The target was an HxlR family transcriptional regulator from Bacteroidota.

Target sequence: MRKSNSTYTLNETIINATCGTAVTLALIGGRWKLNILWILLEGKSRFSEIKKKMPLVSERMLALQLKELEKAKIIERTVYPEVPPRVEYELTEIGQSMIPMLRVINAWGAQYQQQVKEGLVFEEASICRSFA

Starting minibinder sequence: GIREVLIALYEILEELEKNPDDKELQEAFEEALRIFEKMVEKGEFSKEDLKQLEYIKEAAYDLVIAFVLEAEEEYIVETIKLIKKAIKEFLESR

A model of the two together, with the target as the first chain:
Amino acid sequence: MRKSNSTYTLNETIINATCGTAVTLALIGGRWKLNILWILLEGKSRFSEIKKKMPLVSERMLALQLKELEKAKIIERTVYPEVPPRVEYELTEIGQSMIPMLRVINAWGAQYQQQVKEGLVFEEASICRSFA
Amino acid sequence: GIREVLIALYEILEELEKNPDDKELQEAFEEALRIFEKMVEKGEFSKEDLKQLEYIKEAAYDLVIAFVLEAEEEYIVETIKLIKKAIKEFLESR
């Protein structure tokens, strides 16, 4: 539903008609968005800096994830007039307001992992440890 | 090696300059870019060469972002020209 072939006003309406938990999951759910947010907690970053910390995501997928987070006003994209232009991403005030929730999510996950030691594979888990 | 990938990038960019909206050409560019990235990461280059290669990489990322954002054709074409110039300068400095 979030494909590049159309912009769905209906999709935005569907999201707004659900509970707050569903809104949060729609905004930051999925494989990549939480990792992006954790990286940007350290400060503004260029696309290439984010990509280096997330080696499994393709360039196109990372660009799409950033576009969605920017549309949701969780991050902002700043273009500096250089040649070629330098582009940086950072958390907005709204994005920064998510930090307490992210810390709780991280703490719960860490405790779960410690208590349940069986065979789950977690991509990019090492990124979160520096912010616990 | 790195020269062959840069030549491939340059040739794809020449076709993209003519048809910036061509999705197959965009995908070909992105595939060649992934190969280029790995060679830059794993290769042994002088500081001067690495600086030029990183410039090319950063400009190529800007082009991929422009594809995703559906930027104006003029911006895409100018970005393509910047990348082509940087590639040509690297190849001719040998």
């Amino acid at each position: 539903m979030r494909k590049s072939n159309s912009t769905y006003t209906l999709n935005e309406t569907i999201i707004n008609a659900t509970c707050g938990t569903a809104v949060t999951l729609a905004l930051i759910g999925g494989r990549w968005k939480l990792n992006i947010l954790w990286i940007l907690l350290e400060g503004k970053s260029r696309f290439s800096e984010i990509k280096k910390k997330m080696p499994l995501v393709s360039e196109r997928m990372l660009a799409l994830q950033l576009k969605e987070l920017e549309k949701a006003k969780i991050i902002e994209r700043t273009v500096y007039p250089e040649v070629p232009p330098r582009v940086e991403y950072e958390l907005t005030e709204i994005g920064q307001s998510m930090i307490p929730m992210l810390r709780v999510i991280n703490a719960w996950g860490a405790q779960y992992q410690q208590q349940v030691k069986e065979g789950l594979v977690f991509e990019e888990a090492s990124i979160c440890r520096s912010f616990a | 090696g790195i020269r062959e990938v840069l030549i491939a990038l340059y040739e794809i960019l020449e076709e993209l300059e003519k048809n910036p909206d061509d999705k197959e050409l965009q995908e070909a560019f992105e595939e060649a870019l992934r190969i280029f990235e790995k060679m830059v990461e794993k290769g042994e280059f002088s500081k001067e060469d690495l600086k030029q290669l990183e410039y090319i990489k950063e400009a190529a990322y800007d082009l991929v972002i422009a594809f995703v954002l559906e930027a104006e054709e003029e911006y895409i074409v100018e970005t393509i020209k910047l990348i082509k110039k940087a590639i040509k300068e690297f190849l001719e400095s040998r």

All structures and effects on binding below are computational estimates, untested by experiment.

## Mutant 1

With the binder edits Tyr55Thr, Lys57Arg and Leu69Ile, all in helix 3, the predicted interaction with the target was weakened. Neither version could be placed reliably on the target, so contacts offered no explanation. The starting design remained the template, the design on which further edits were made.

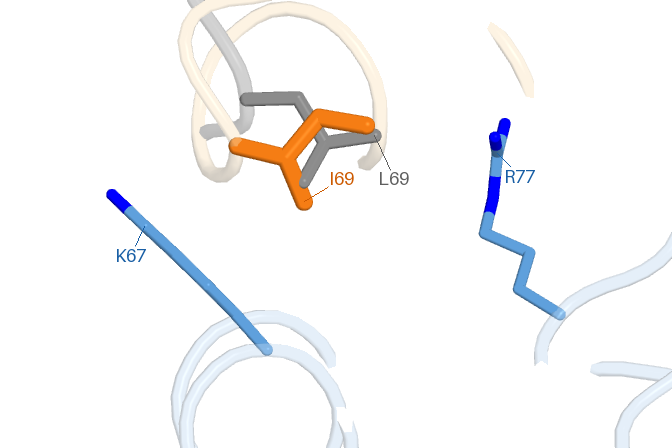
Leu69Ile is shown with target Lys67 and Arg77, with the old side chain gray, the new one orange and target residues blue. These views use one predicted model apiece and draw its polar contacts as dashes; the text follows the consensus of the predictions, so the two can differ.

## Mutant 2

When the binder underwent Gln26Arg (helix 2) and Tyr55Lys (helix 3), its complex was predicted to form about as readily as before. Its position on the target was still uncertain, and neither edit was kept.

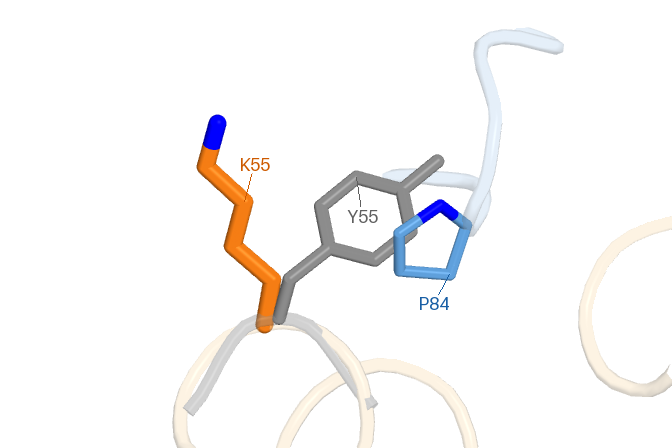
Tyr55Lys is shown with target Pro84, with the old binder superimposed on the new pose.

## Mutant 3

In the models, the Leu69Glu mutant bound more favorably than the template. A credible binding mode emerged, with this helix 3 glutamate resting against target Arg77. A carboxylate probably suited that positive neighbor better than leucine had, despite the like charge of target Glu70 nearby. This mutant became the template.

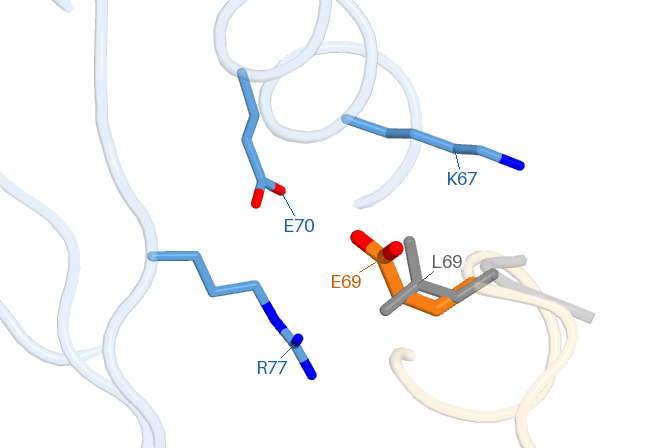
Leu69Glu is shown with target Lys67, Glu70 and Arg77.

## Mutant 4

As far as predicted binding went, Glu37Gln (helix 2) with Glu69Ile was detrimental. Gln37 removed a like-charge pairing with target Glu59, but Ile69 only grazed target Lys67 and Arg77, where glutamate had lain against the arginine. The loss at position 69 plausibly outweighed any relief at 37. Both edits were discarded.

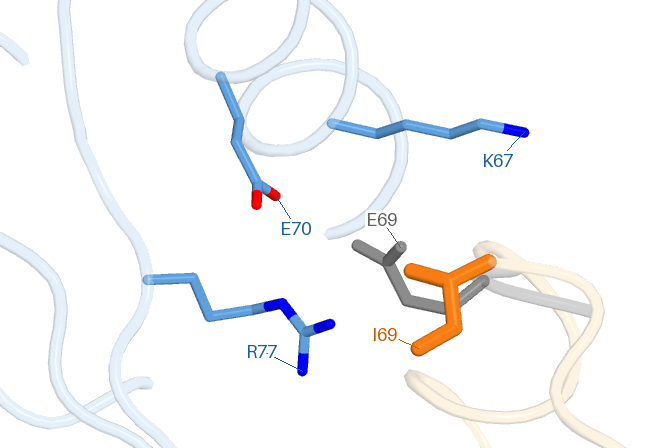
Glu69Ile is shown with target Lys67, Glu70 and Arg77.

## Mutant 5

Put simply, Asp62Ser in helix 3 was predicted to make the binder stick more tightly. Aspartate had only brushed the target loop at Pro84 and Pro85, whereas serine hydrogen-bonded to the Pro85 backbone. Binder Ile65 also gained contact with target Val87, and binder Glu69 with target Lys67, suggesting that the small, neutral side chain let the helix settle closer. The edit was kept.

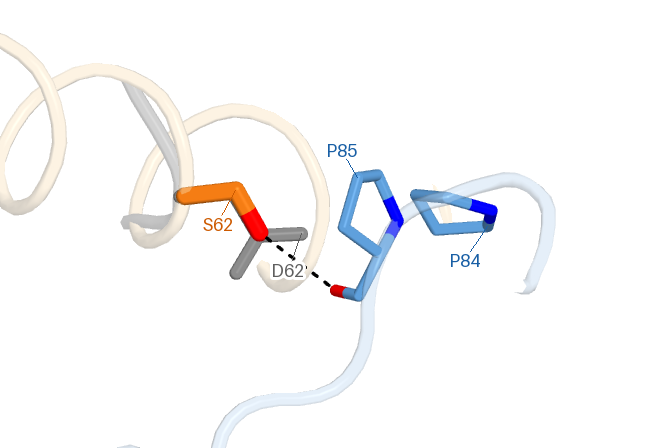
Asp62Ser is shown with target Pro84 and Pro85.

## Mutant 6

With Glu27Lys (helix 2) and Thr79Ile (helix 4), the modeled interaction was strengthened. Position 27 made no lasting contact before or after. Ile79, unlike threonine, packed against target Pro85, whose ring suits a nonpolar partner. That contact was the likelier cause, although the edits were not tested separately. Both entered the template.

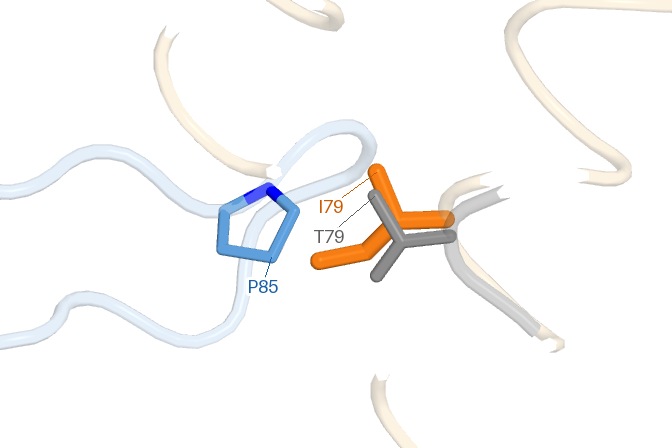
Thr79Ile is shown with target Pro85.

## Mutant 7

After Glu37Lys, Val64Ile (helix 3) and Leu82Ile (helix 4), the complex was expected to form more readily. Lys37 turned the like-charge pairing with target Glu59 into a salt bridge, though it lay near target Lys51. The isoleucines kept their predecessors' target partners: Glu59 and Arg60 for position 64, Val83 and Pro84 for position 82. Binder Tyr55 gained a hydrogen bond to the target Val83 backbone, while binder Leu33 lost contact with target Glu59. No single edit could be credited, and all three were kept.

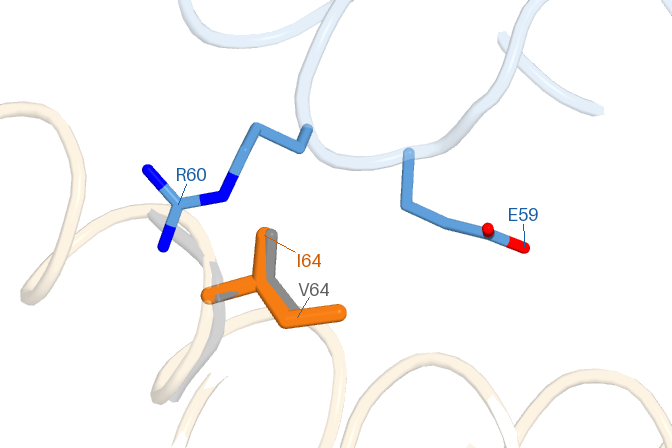
Val64Ile is shown with target Glu59 and Arg60.

## Mutant 8

The mutant carrying Lys37Glu and Glu69Leu was modeled as binding less favorably than the template. Both reversions removed salt bridges, the first with target Glu59 and the second, which Glu69 had by then formed, with target Arg77. Leu69 still lay against target Lys67 and Arg77, suggesting that packing could not replace charge pairing. Binder Ile64 and Ile79 also lost contact with target Arg60 and Pro85, respectively. The template was unchanged.

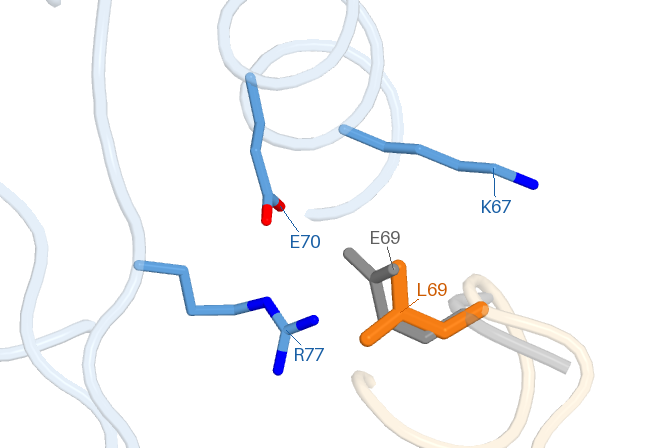
Glu69Leu is shown with target Lys67, Glu70 and Arg77.

## Mutant 9

For predicted binding, the combination of Gln26Lys, Lys47Glu (helix 3) and Tyr75Glu (helix 4) was detrimental. Lys26 lost glutamine's hydrogen bond to target Arg60, a poor partner for another positive group. Glu75 gave up tyrosine's packing against target Pro85, and binder Ile79 lost that contact too. Position 47 had no stable contact in either form. Either affected site could have explained the decline, and no edit was kept.

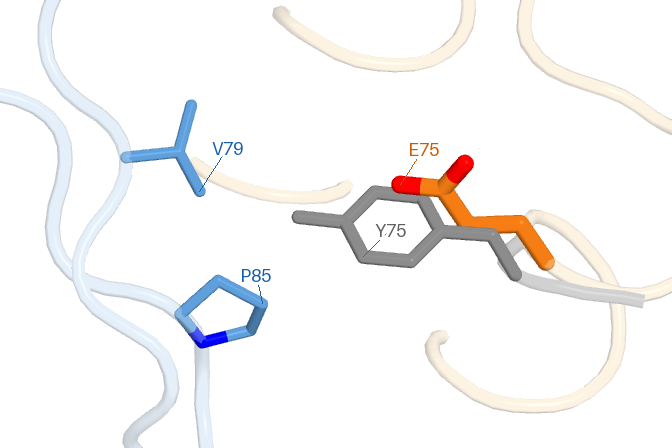
Tyr75Glu is shown with target Val79 and Pro85.

## Mutant 10

Ser62Asn made the binder stick less tightly in the models. Asparagine preserved the hydrogen bond to the target Pro85 backbone, but binder Ile64 slipped from target Arg60, and binder Ile79 from Pro85. Like the similarly sized aspartate, it may have been too bulky for a close fit. Serine was retained.

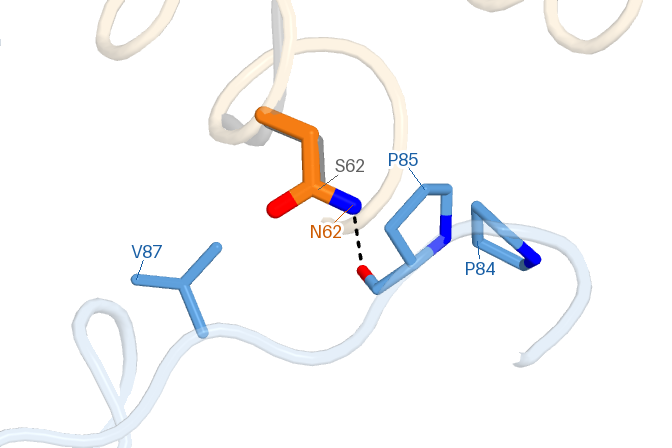
Ser62Asn is shown with target Pro84, Pro85 and Val87.

## Mutant 11

In the Glu58Val mutant, the computed interaction was weakened. This helix 3 glutamate had formed a salt bridge with target Arg46 and a hydrogen bond with target Ser48. Valine could supply neither and only skimmed target Pro84, which probably accounted for the loss. Glu58 stayed.

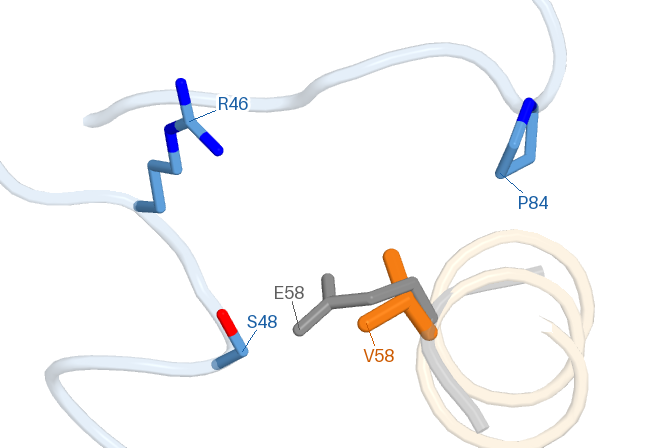
Glu58Val is shown with target Arg46, Ser48 and Pro84.

## Mutant 12

With Glu69Ala, the complex was predicted to form far less readily. Alanine lost the salt bridge and packing with target Arg77 and scarcely reached target Lys67. Removing the like charge beside target Glu70 evidently did not compensate, so the position appeared to need both length and negative charge. The edit was dropped.

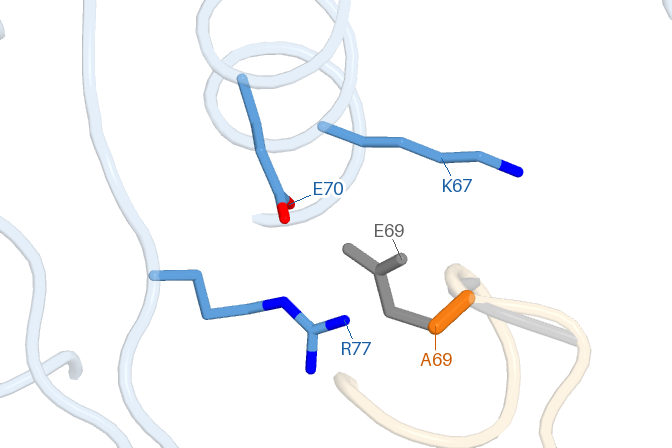
Glu69Ala is shown with target Lys67, Glu70 and Arg77.

## Mutant 13

In the models, the mutant with Glu30Arg (helix 2) and Glu69Asn bound far less favorably than the template. The glutamates had formed salt bridges with target Arg60 and Arg77, respectively, and without them no dependable binding mode remained. Arg30 would be expected to repel target Arg60, and the short, neutral Asn69 could not pair charges, but their shares of the loss were unresolved. Neither was kept.

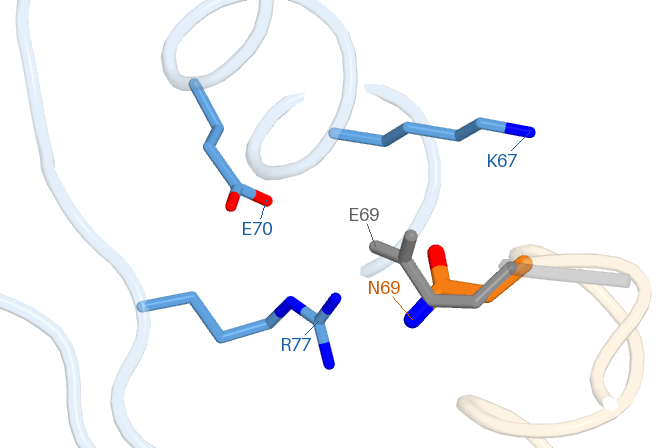
Glu69Asn is shown with target Lys67, Glu70 and Arg77, with the mutant superimposed on the template's pose.

## Mutant 14

As far as modeled binding went, Val68Trp in helix 3 was strongly detrimental. Valine had nestled among target Arg60, Ala63, Leu64 and Lys67, with its backbone hydrogen-bonded to Lys67. The mutant could not be positioned with confidence, probably because the indole ring was too large for this space. The template kept valine.

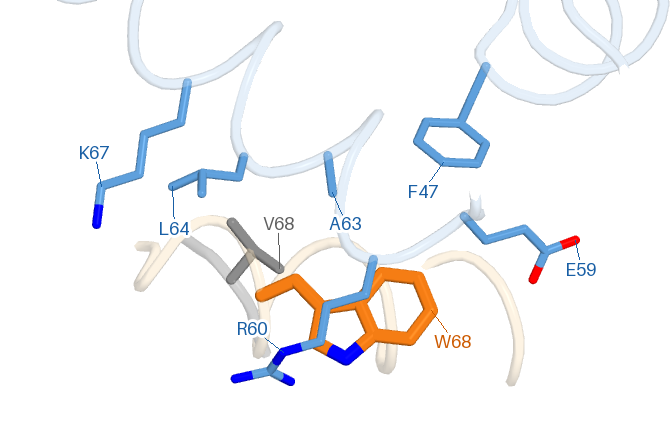
Val68Trp is shown with target Phe47, Glu59, Arg60, Ala63, Leu64 and Lys67.

## Mutant 15

Put simply, Ile65Ala in helix 3 was predicted to make the binder stick far less tightly. Isoleucine had covered target Phe47 and Val87, and with alanine the binder's placement became uncertain. A lone methyl group presumably left this hydrophobic patch unfilled. The edit was discarded.

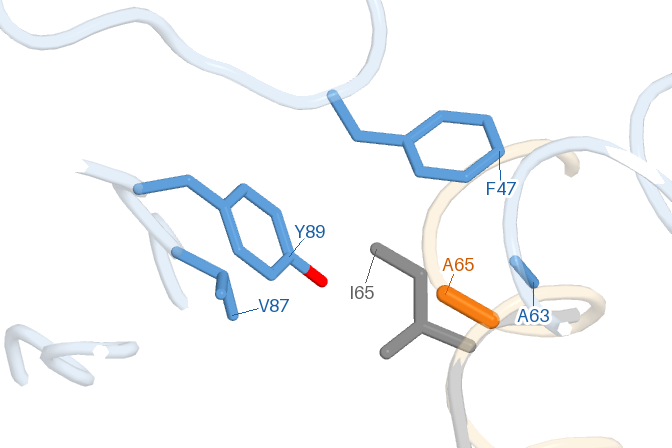
Ile65Ala is shown with target Phe47, Ala63, Val87 and Tyr89.

## Mutant 16

In the Val68Thr mutant, the predicted interaction was weakened. Threonine kept the backbone hydrogen bond to target Lys67 and the packing against target Ala63 and Leu64, but no longer packed against Arg60 or Lys67. Since threonine resembles valine in shape, the site appeared to prefer a nonpolar group as well as a compact one. Valine was retained.

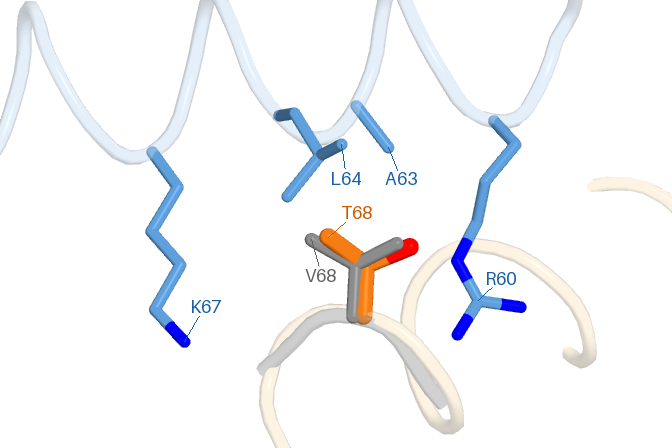
Val68Thr is shown with target Arg60, Ala63, Leu64 and Lys67.

## Final design and target preferences

Mutant 7 was the best design overall, with a confidently modeled interface and far better predicted binding than the start. It carried Glu27Lys, Glu37Lys, Asp62Ser, Val64Ile, Leu69Glu, Thr79Ile and Leu82Ile.

Final sequence: GIREVLIALYEILEELEKNPDDKELQKAFEEALRIFKKMVEKGEFSKEDLKQLEYIKEAAYSLIIAFVEEAEEEYIVEIIKIIKKAIKEFLESR

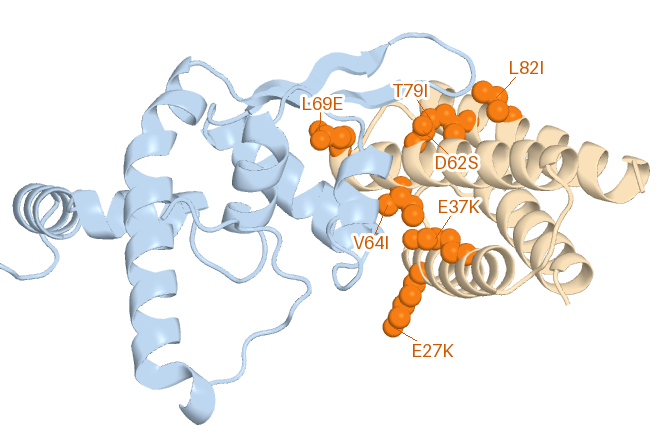
The final complex is shown with the target pale blue, the binder pale orange and side chains differing from the start as orange spheres.

The predictions favored an interface centered on binder helix 3, with Ile65 covering target Phe47 and Val87, and a compact, nonpolar Val68 against target Ala63 and Leu64. Around these, they favored binder Glu69 facing target Arg77 and binder Glu58 facing target Arg46 and Ser48. Target Pro85 was best met by a small hydrogen-bonding residue, binder Ser62.

Support from combined edits was less direct. It pointed to binder Gln26 and Glu30 at target Arg60, binder Lys37 at target Glu59, and binder Tyr75 and Ile79 against target Pro85. The predictions disfavored removing the negative charge at binder position 58 or 69, enlarging 62, shrinking 65, or making 68 bulky or polar.